The target is small ribosomal subunit protein mS25, from Pocilloporidae.

Target sequence: MNIHSGKIGRYAVQKTIEHLKRCNVVLDQNVKEMRINIPKPEPRGAERFFYENVPQLKFKNPHVEFSGSQNQSEQAELLIKFSDERQERILLAEKEPSQIMQEVVKNAAATSSSE

Starting minibinder sequence: SNPMSKDEDFNVMMEVLNAKPGEFEALIKKAMKRLEQVMQADYPDQEEKEFTIVALITLWALLKAQ

Folding the sequences together gives this model.
Amino acid sequence: MNIHSGKIGRYAVQKTIEHLKRCNVVLDQNVKEMRINIPKPEPRGAERFFYENVPQLKFKNPHVEFSGSQNQSEQAELLIKFSDERQERILLAEKEPSQIMQEVVKNAAATSSSE
Amino acid sequence: SNPMSKDEDFNVMMEVLNAKPGEFEALIKKAMKRLEQVMQADYPDQEEKEFTIVALITLWALLKAQ
Repeated sequence: MNIHSGKIGRYAVQKTIEHLKRCNVVLDQNVKEMRINIPKPEPRGAERFFYENVPQLKFKNPHVEFSGSQNQSEQAELLIKFSDERQERILLAEKEPSQIMQEVVKNAAATSSSE
Repeated sequence: SNPMSKDEDFNVMMEVLNAKPGEFEALIKKAMKRLEQVMQADYPDQEEKEFTIVALITLWALLKAQ
């Protein structure tokens, strides 16, 4: 294993940028906030979505305020708040990250076709 | 060496995600220290740990841009 700490840092940054750029999910401009709750024991798919996809969404959609919690009195969920005070709730248990992202797109993605 | 735990990575990412403006400088330093530890540790070689590194760098960059 050939490790150079400065080069590993730059390599990790390059891989990060490539990962972030793979996300094409543009959230509607009226999305104000996304709050993710992942109680213990963390559902596997929700945990992976948190690690892999929440950063992508934040990077692609800087207008959206993201926050998280591990509140045990609530289920594993993603709560989407819109500027018109509408709220959408996506249950995260037993879902894969791709399924969770599909529901995000369904509920909150910007659409150019229906103006 | 000091093996990295998933719970510590998760907690750091949660703190960064929830950071308030007065907390940015301290969290940037914590995320940089954590990233340095992860990069130097003997890994059990999980792709999930590599994605953790990617996520920490991403959140650090987003915080620094604030």

Every structure and outcome we discuss is a computed view of the interface, and none is a laboratory measurement.

## Variant 1: L17E

The binder bearing L17E is predicted to engage the target less tightly than the start, our working design. This swap puts a charge in place of a hydrophobic side chain on helix 1. Neither version has a reliable pose, so contacts cannot explain the decline. We keep leucine.

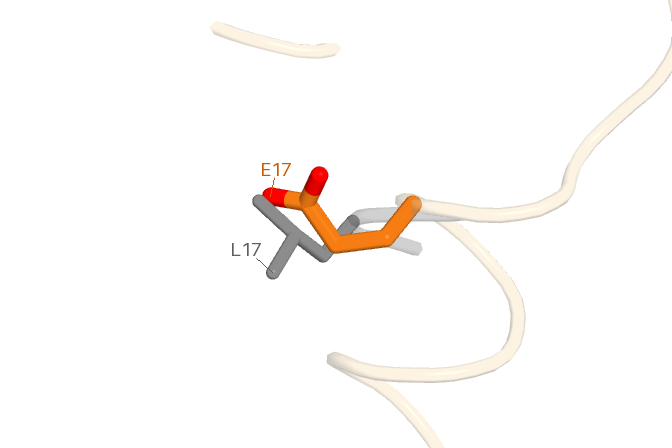
L17E, with the old side chain in gray and the new in orange; target residues, blue elsewhere, are too distant to appear. Only one of the repeated predictions is pictured each time, with dashes for its possible hydrogen bonds; the text counts only contacts that most of the models share.

## Variant 2: F10D

With F10D, the binder's predicted affinity falls. Helix 1 trades an aromatic ring for a small acid. Losing nonpolar surface may be the cost, but without a dependable pose that is only a guess. Phenylalanine stays.

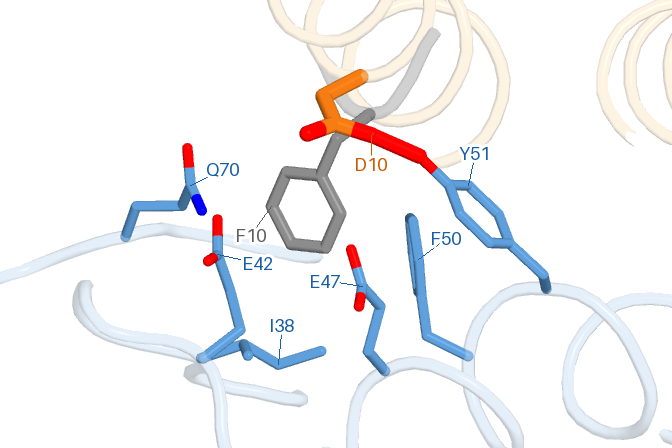
F10D, shown with target residues I38, E42, E47, F50, Y51 and Q70.

## Variant 3: I53M

For binding, I53M is expected to leave us on par with the working design. This helix 3 position stays hydrophobic while becoming more flexible. The binder's placement remains uncertain, and we leave the swap behind.

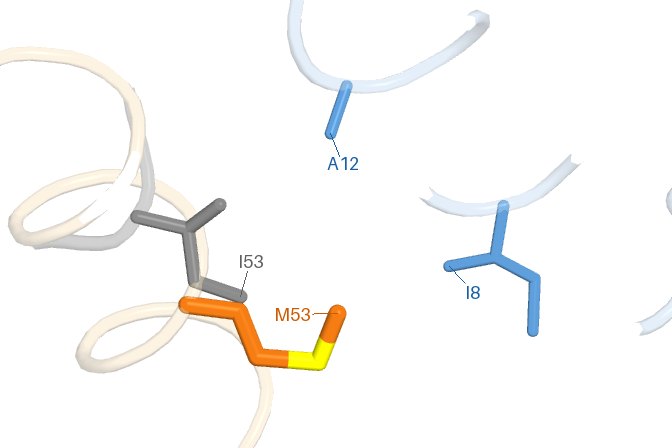
I53M, shown with target residues I8 and A12.

## Variant 4: K6L

We would expect the K6L variant to bind about as tightly as the working design. It removes a positive charge from helix 1, but we have no trustworthy contacts to compare. We keep lysine.

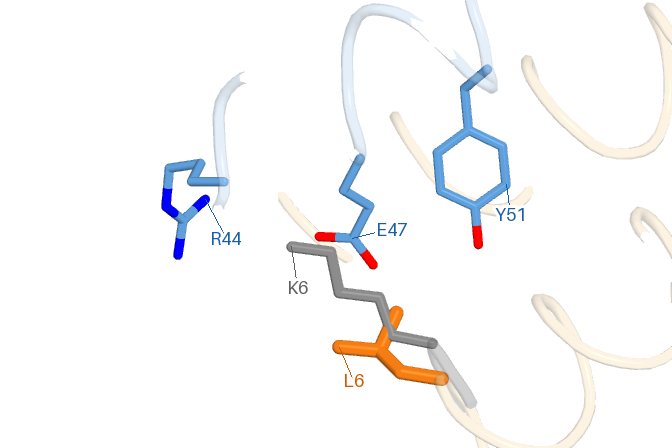
K6L, with the target's R44, E47 and Y51.

## Variant 5: I28M

For I28M, the affinity prediction shows no real departure from the working design. Exchanging one nonpolar side chain for another on helix 2 leaves the pose unresolved, and isoleucine stays.

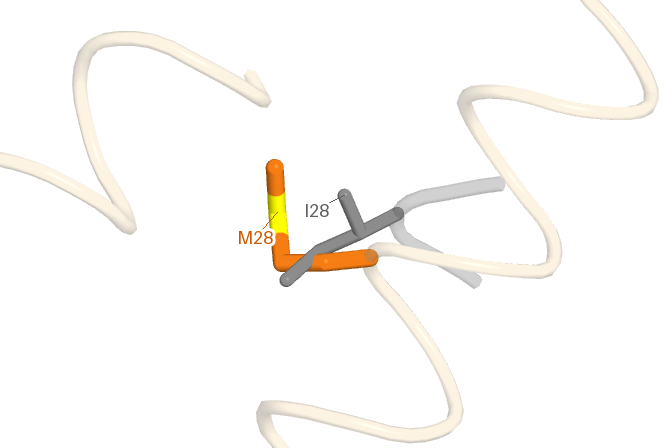
I28M, with no target residue near enough to draw.

## Variant 6: E48D

The binder bearing E48D is modelled to engage the target about as tightly as the working design. The acid on helix 3 gets shorter but keeps its charge. No clear placement emerges, and we retain glutamate.

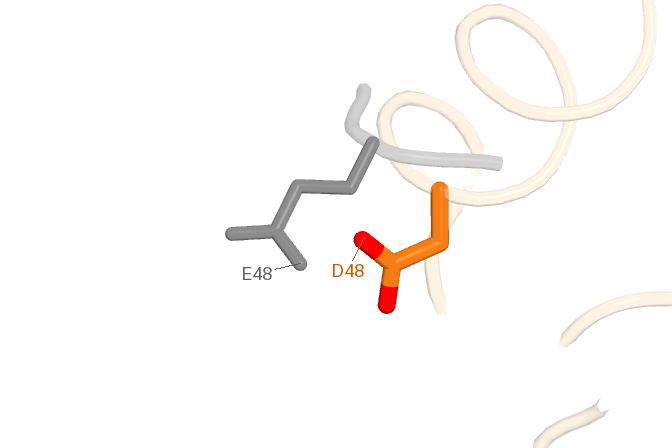
E48D, with the old binder overlaid on the new pose and no target residue in range.

## Variant 7: D9R

With D9R, predicted affinity rises sharply. The binder now has a credible pose, although its new arginine on helix 1 only grazes target Y51. So light a touch hardly explains so large a gain. The target site includes the acids E42, E47 and E52, so one plausible reading is that a positive charge suits it much better than a negative one. D9R becomes our working design.

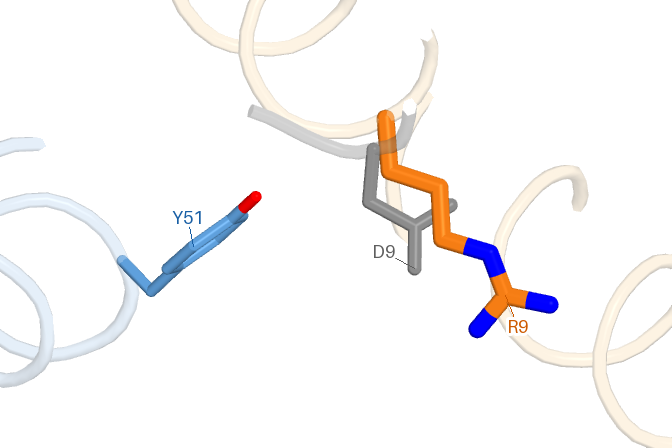
D9R beside target residue Y51.

## Variant 8: M32E

M32E leaves the binder level with the working design in predicted binding. On helix 2, methionine has no consistent target contact, and glutamate merely brushes target I3. The pose moves: binder R9 and F51 settle against target Y51, and binder L35 against target I3. Meanwhile, binder I53 leaves target A12 and V13, and binder L17 loses its backbone hydrogen bond to target K58. These changes may offset one another. We keep methionine.

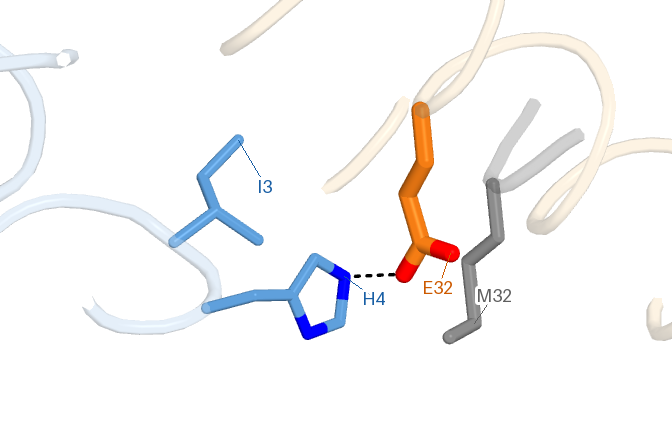
M32E, with the target's I3 and H4.

## Variant 9: L17Q

We would expect L17Q to bind more weakly than the working design. Leucine on helix 1 rests against target F50, V54, F66 and S67, with a backbone hydrogen bond to K58. Glutamine retains only the F50 contact, and the pose shifts. Gains elsewhere, including a hydrogen bond from binder R9 to target Y51, apparently do not compensate. Together with L17E, this suggests that the largely nonpolar patch prefers a hydrophobic partner. Leucine stays.

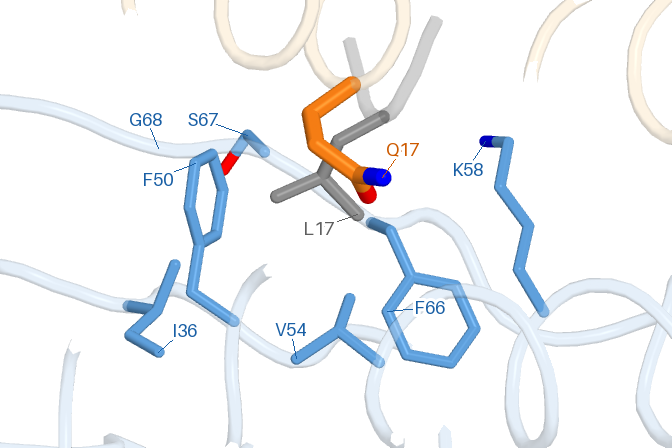
L17Q among target residues I36, F50, V54, K58, F66, S67 and G68.

## Variant 10: A19L

For A19L, the affinity prediction is a steep decline from the working design. This alanine sits in a binder loop and makes a backbone hydrogen bond to target K58. With leucine, the binder can no longer be placed reliably. The extra bulk may disturb the loop's shape, though we have no new contacts to check that against. We keep alanine.

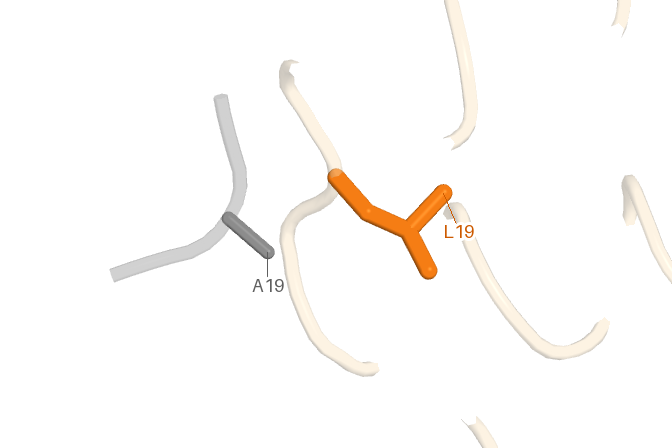
A19L, with no target residue close enough to show.

## Variant 11: W60I

The binder bearing W60I is predicted to engage the target more tightly than the working design. Tryptophan on helix 3 makes no lasting target contact, whereas isoleucine nestles against target V13, a natural pairing of aliphatic side chains.

The pose also adjusts. Binder K6 and R9 form salt bridges with target E42 and E47, respectively, and R9 lies against target Y51. Binder D7 escapes the like charge of target E42, while binder F10 gives up target I38 and E42. The benefit may therefore come from both local fit and better charge pairing on helix 1. Our working design is now D9R/W60I.

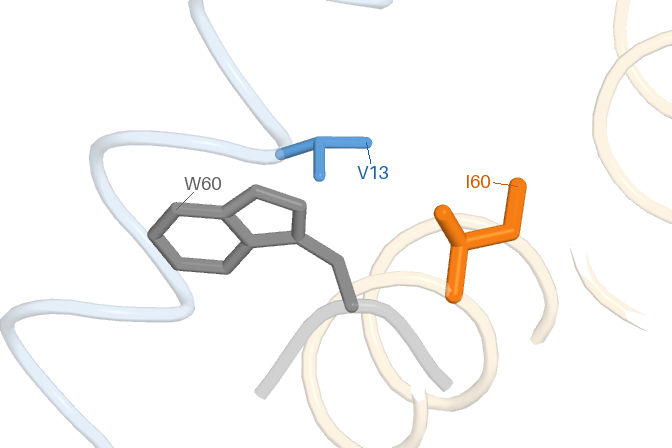
W60I beside target V13, with the old binder overlaid on the new pose.

## Variant 12: I60L

I60L is expected to make a weaker binder than the working design. Leucine loses the steady contact with target V13, and the pose shifts, breaking the salt bridges from binder K6 and R9. Binder F10 leaves target G68 and returns to I38 and E42. Since neither leucine nor tryptophan holds V13, shape seems to matter beyond hydrophobicity, perhaps through isoleucine's branch near the backbone. We keep isoleucine.

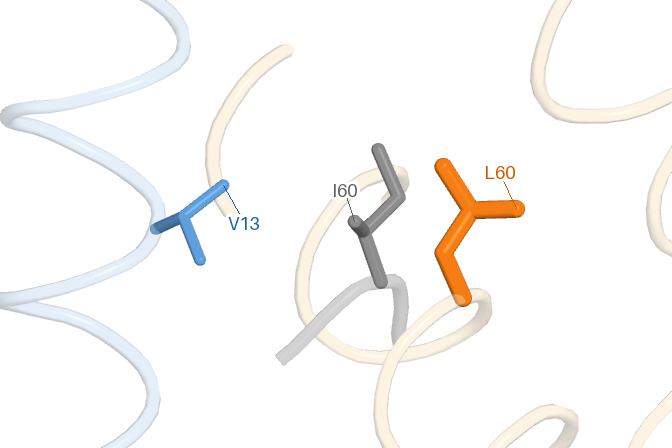
I60L, shown with target residue V13.

## Variant 13: T58M

We would expect T58M to bind about as tightly as the working design. Threonine on helix 3 touches target T16 and P55. Methionine keeps both and extends to L20 and E52. The added contact brings no evident benefit, possibly because ordering a flexible side chain has its own cost. Threonine stays.

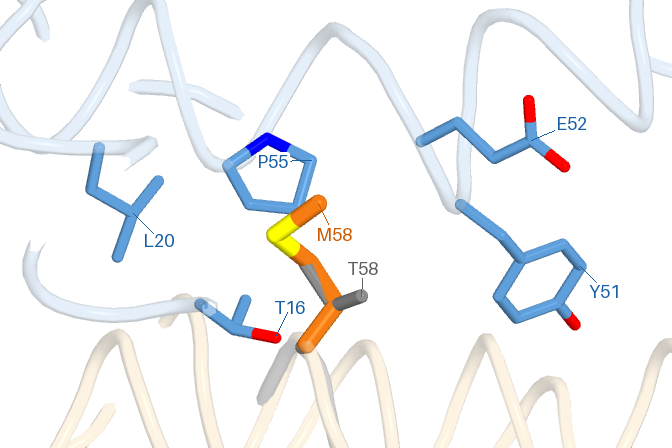
T58M among target residues T16, L20, Y51, E52 and P55.

## Variant 14: V54E

For V54E, computed affinity is essentially unchanged from the working design. Valine on helix 3 leans on target E52, while glutamate finds no stable partner. A nonpolar contact with an acidic residue may contribute little to begin with. We retain valine.

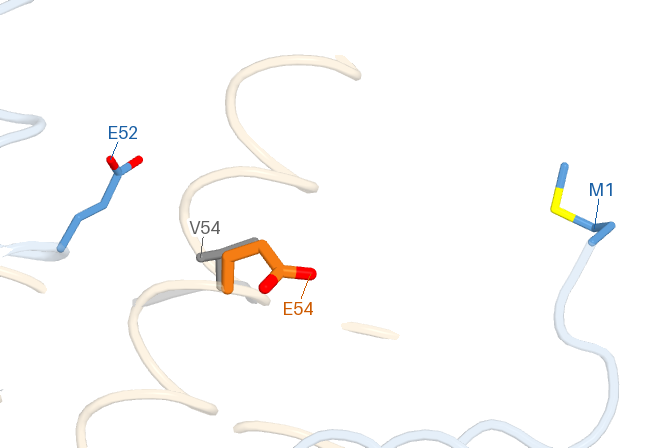
V54E, with the target's M1 and E52.

## Variant 15: L62F

The binder bearing L62F is predicted to hold the target about as tightly as the working design. Both side chains, on helix 3, meet target P55, K58 and F59, although binder K64 loses touch with target I17 after the swap. The patch seems to accept a ring without rewarding it, so leucine stays.

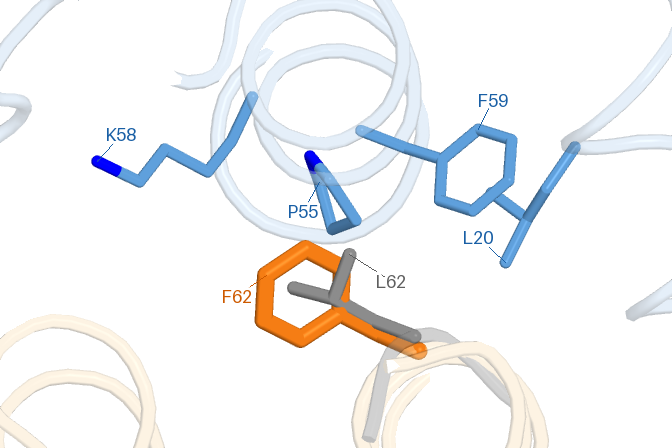
L62F among target residues L20, P55, K58 and F59.

## Variant 16: M14Y

With M14Y, predicted affinity stays about where it is. Methionine on helix 1 lies against target S67 and G68, while tyrosine only skims G68. Binder L17 loses target V54, but binder E48 is no longer close to the like-charged target E47. Reduced repulsion may balance the lost packing. We keep methionine.

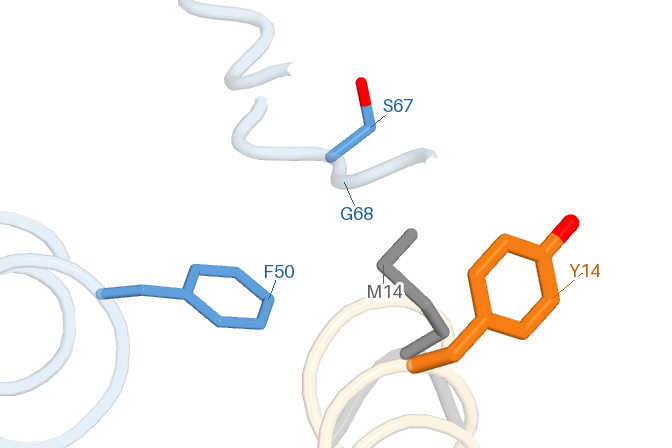
M14Y, with the target's F50, S67 and G68.

## What this target wants

The best design overall is D9R/W60I, predicted to bind far better than the start.

Its sequence: SNPMSKDERFNVMMEVLNAKPGEFEALIKKAMKRLEQVMQADYPDQEEKEFTIVALITLIALLKAQ

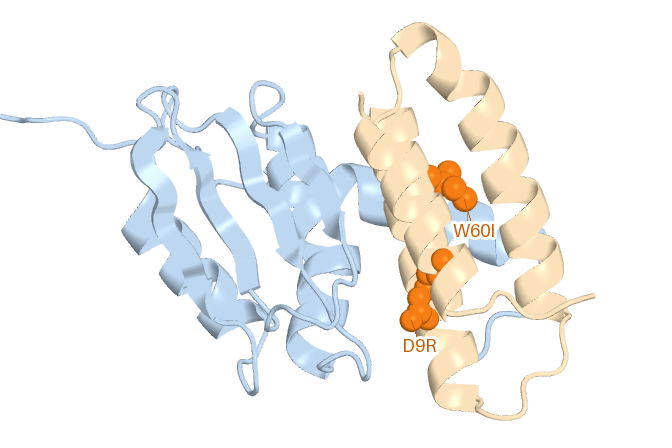
The whole final complex, with the target pale blue, the binder pale orange and the side chains changed by D9R/W60I as orange spheres.

The predictions favor a hydrophobic face built mainly from binder helices 1 and 3. On helix 1, F10, M13 and L17 gather around target F50. On helix 3, F51 and A55 meet target Y51; I57, I60 and A61 cover the target helix around V13 and T16; and T58, L62 and A65 reach the patch around target P55 and F59. At binder position 60, isoleucine is preferred over both leucine and tryptophan.

They also favor complementary charges beside that face, above all arginine in place of aspartate at binder position 9. In the final model, binder R9, K6 and D7 pair with target E47, E42 and K40, respectively.

In the binder, the predictions argue against polar or acidic side chains at 17, aspartate at 10, and leucine's bulk at loop position 19. The swaps tried at 14, 32, 54, 58 and 62 are tolerated without gain, so a larger side chain or a wider footprint is not, by itself, a reason to expect tighter binding.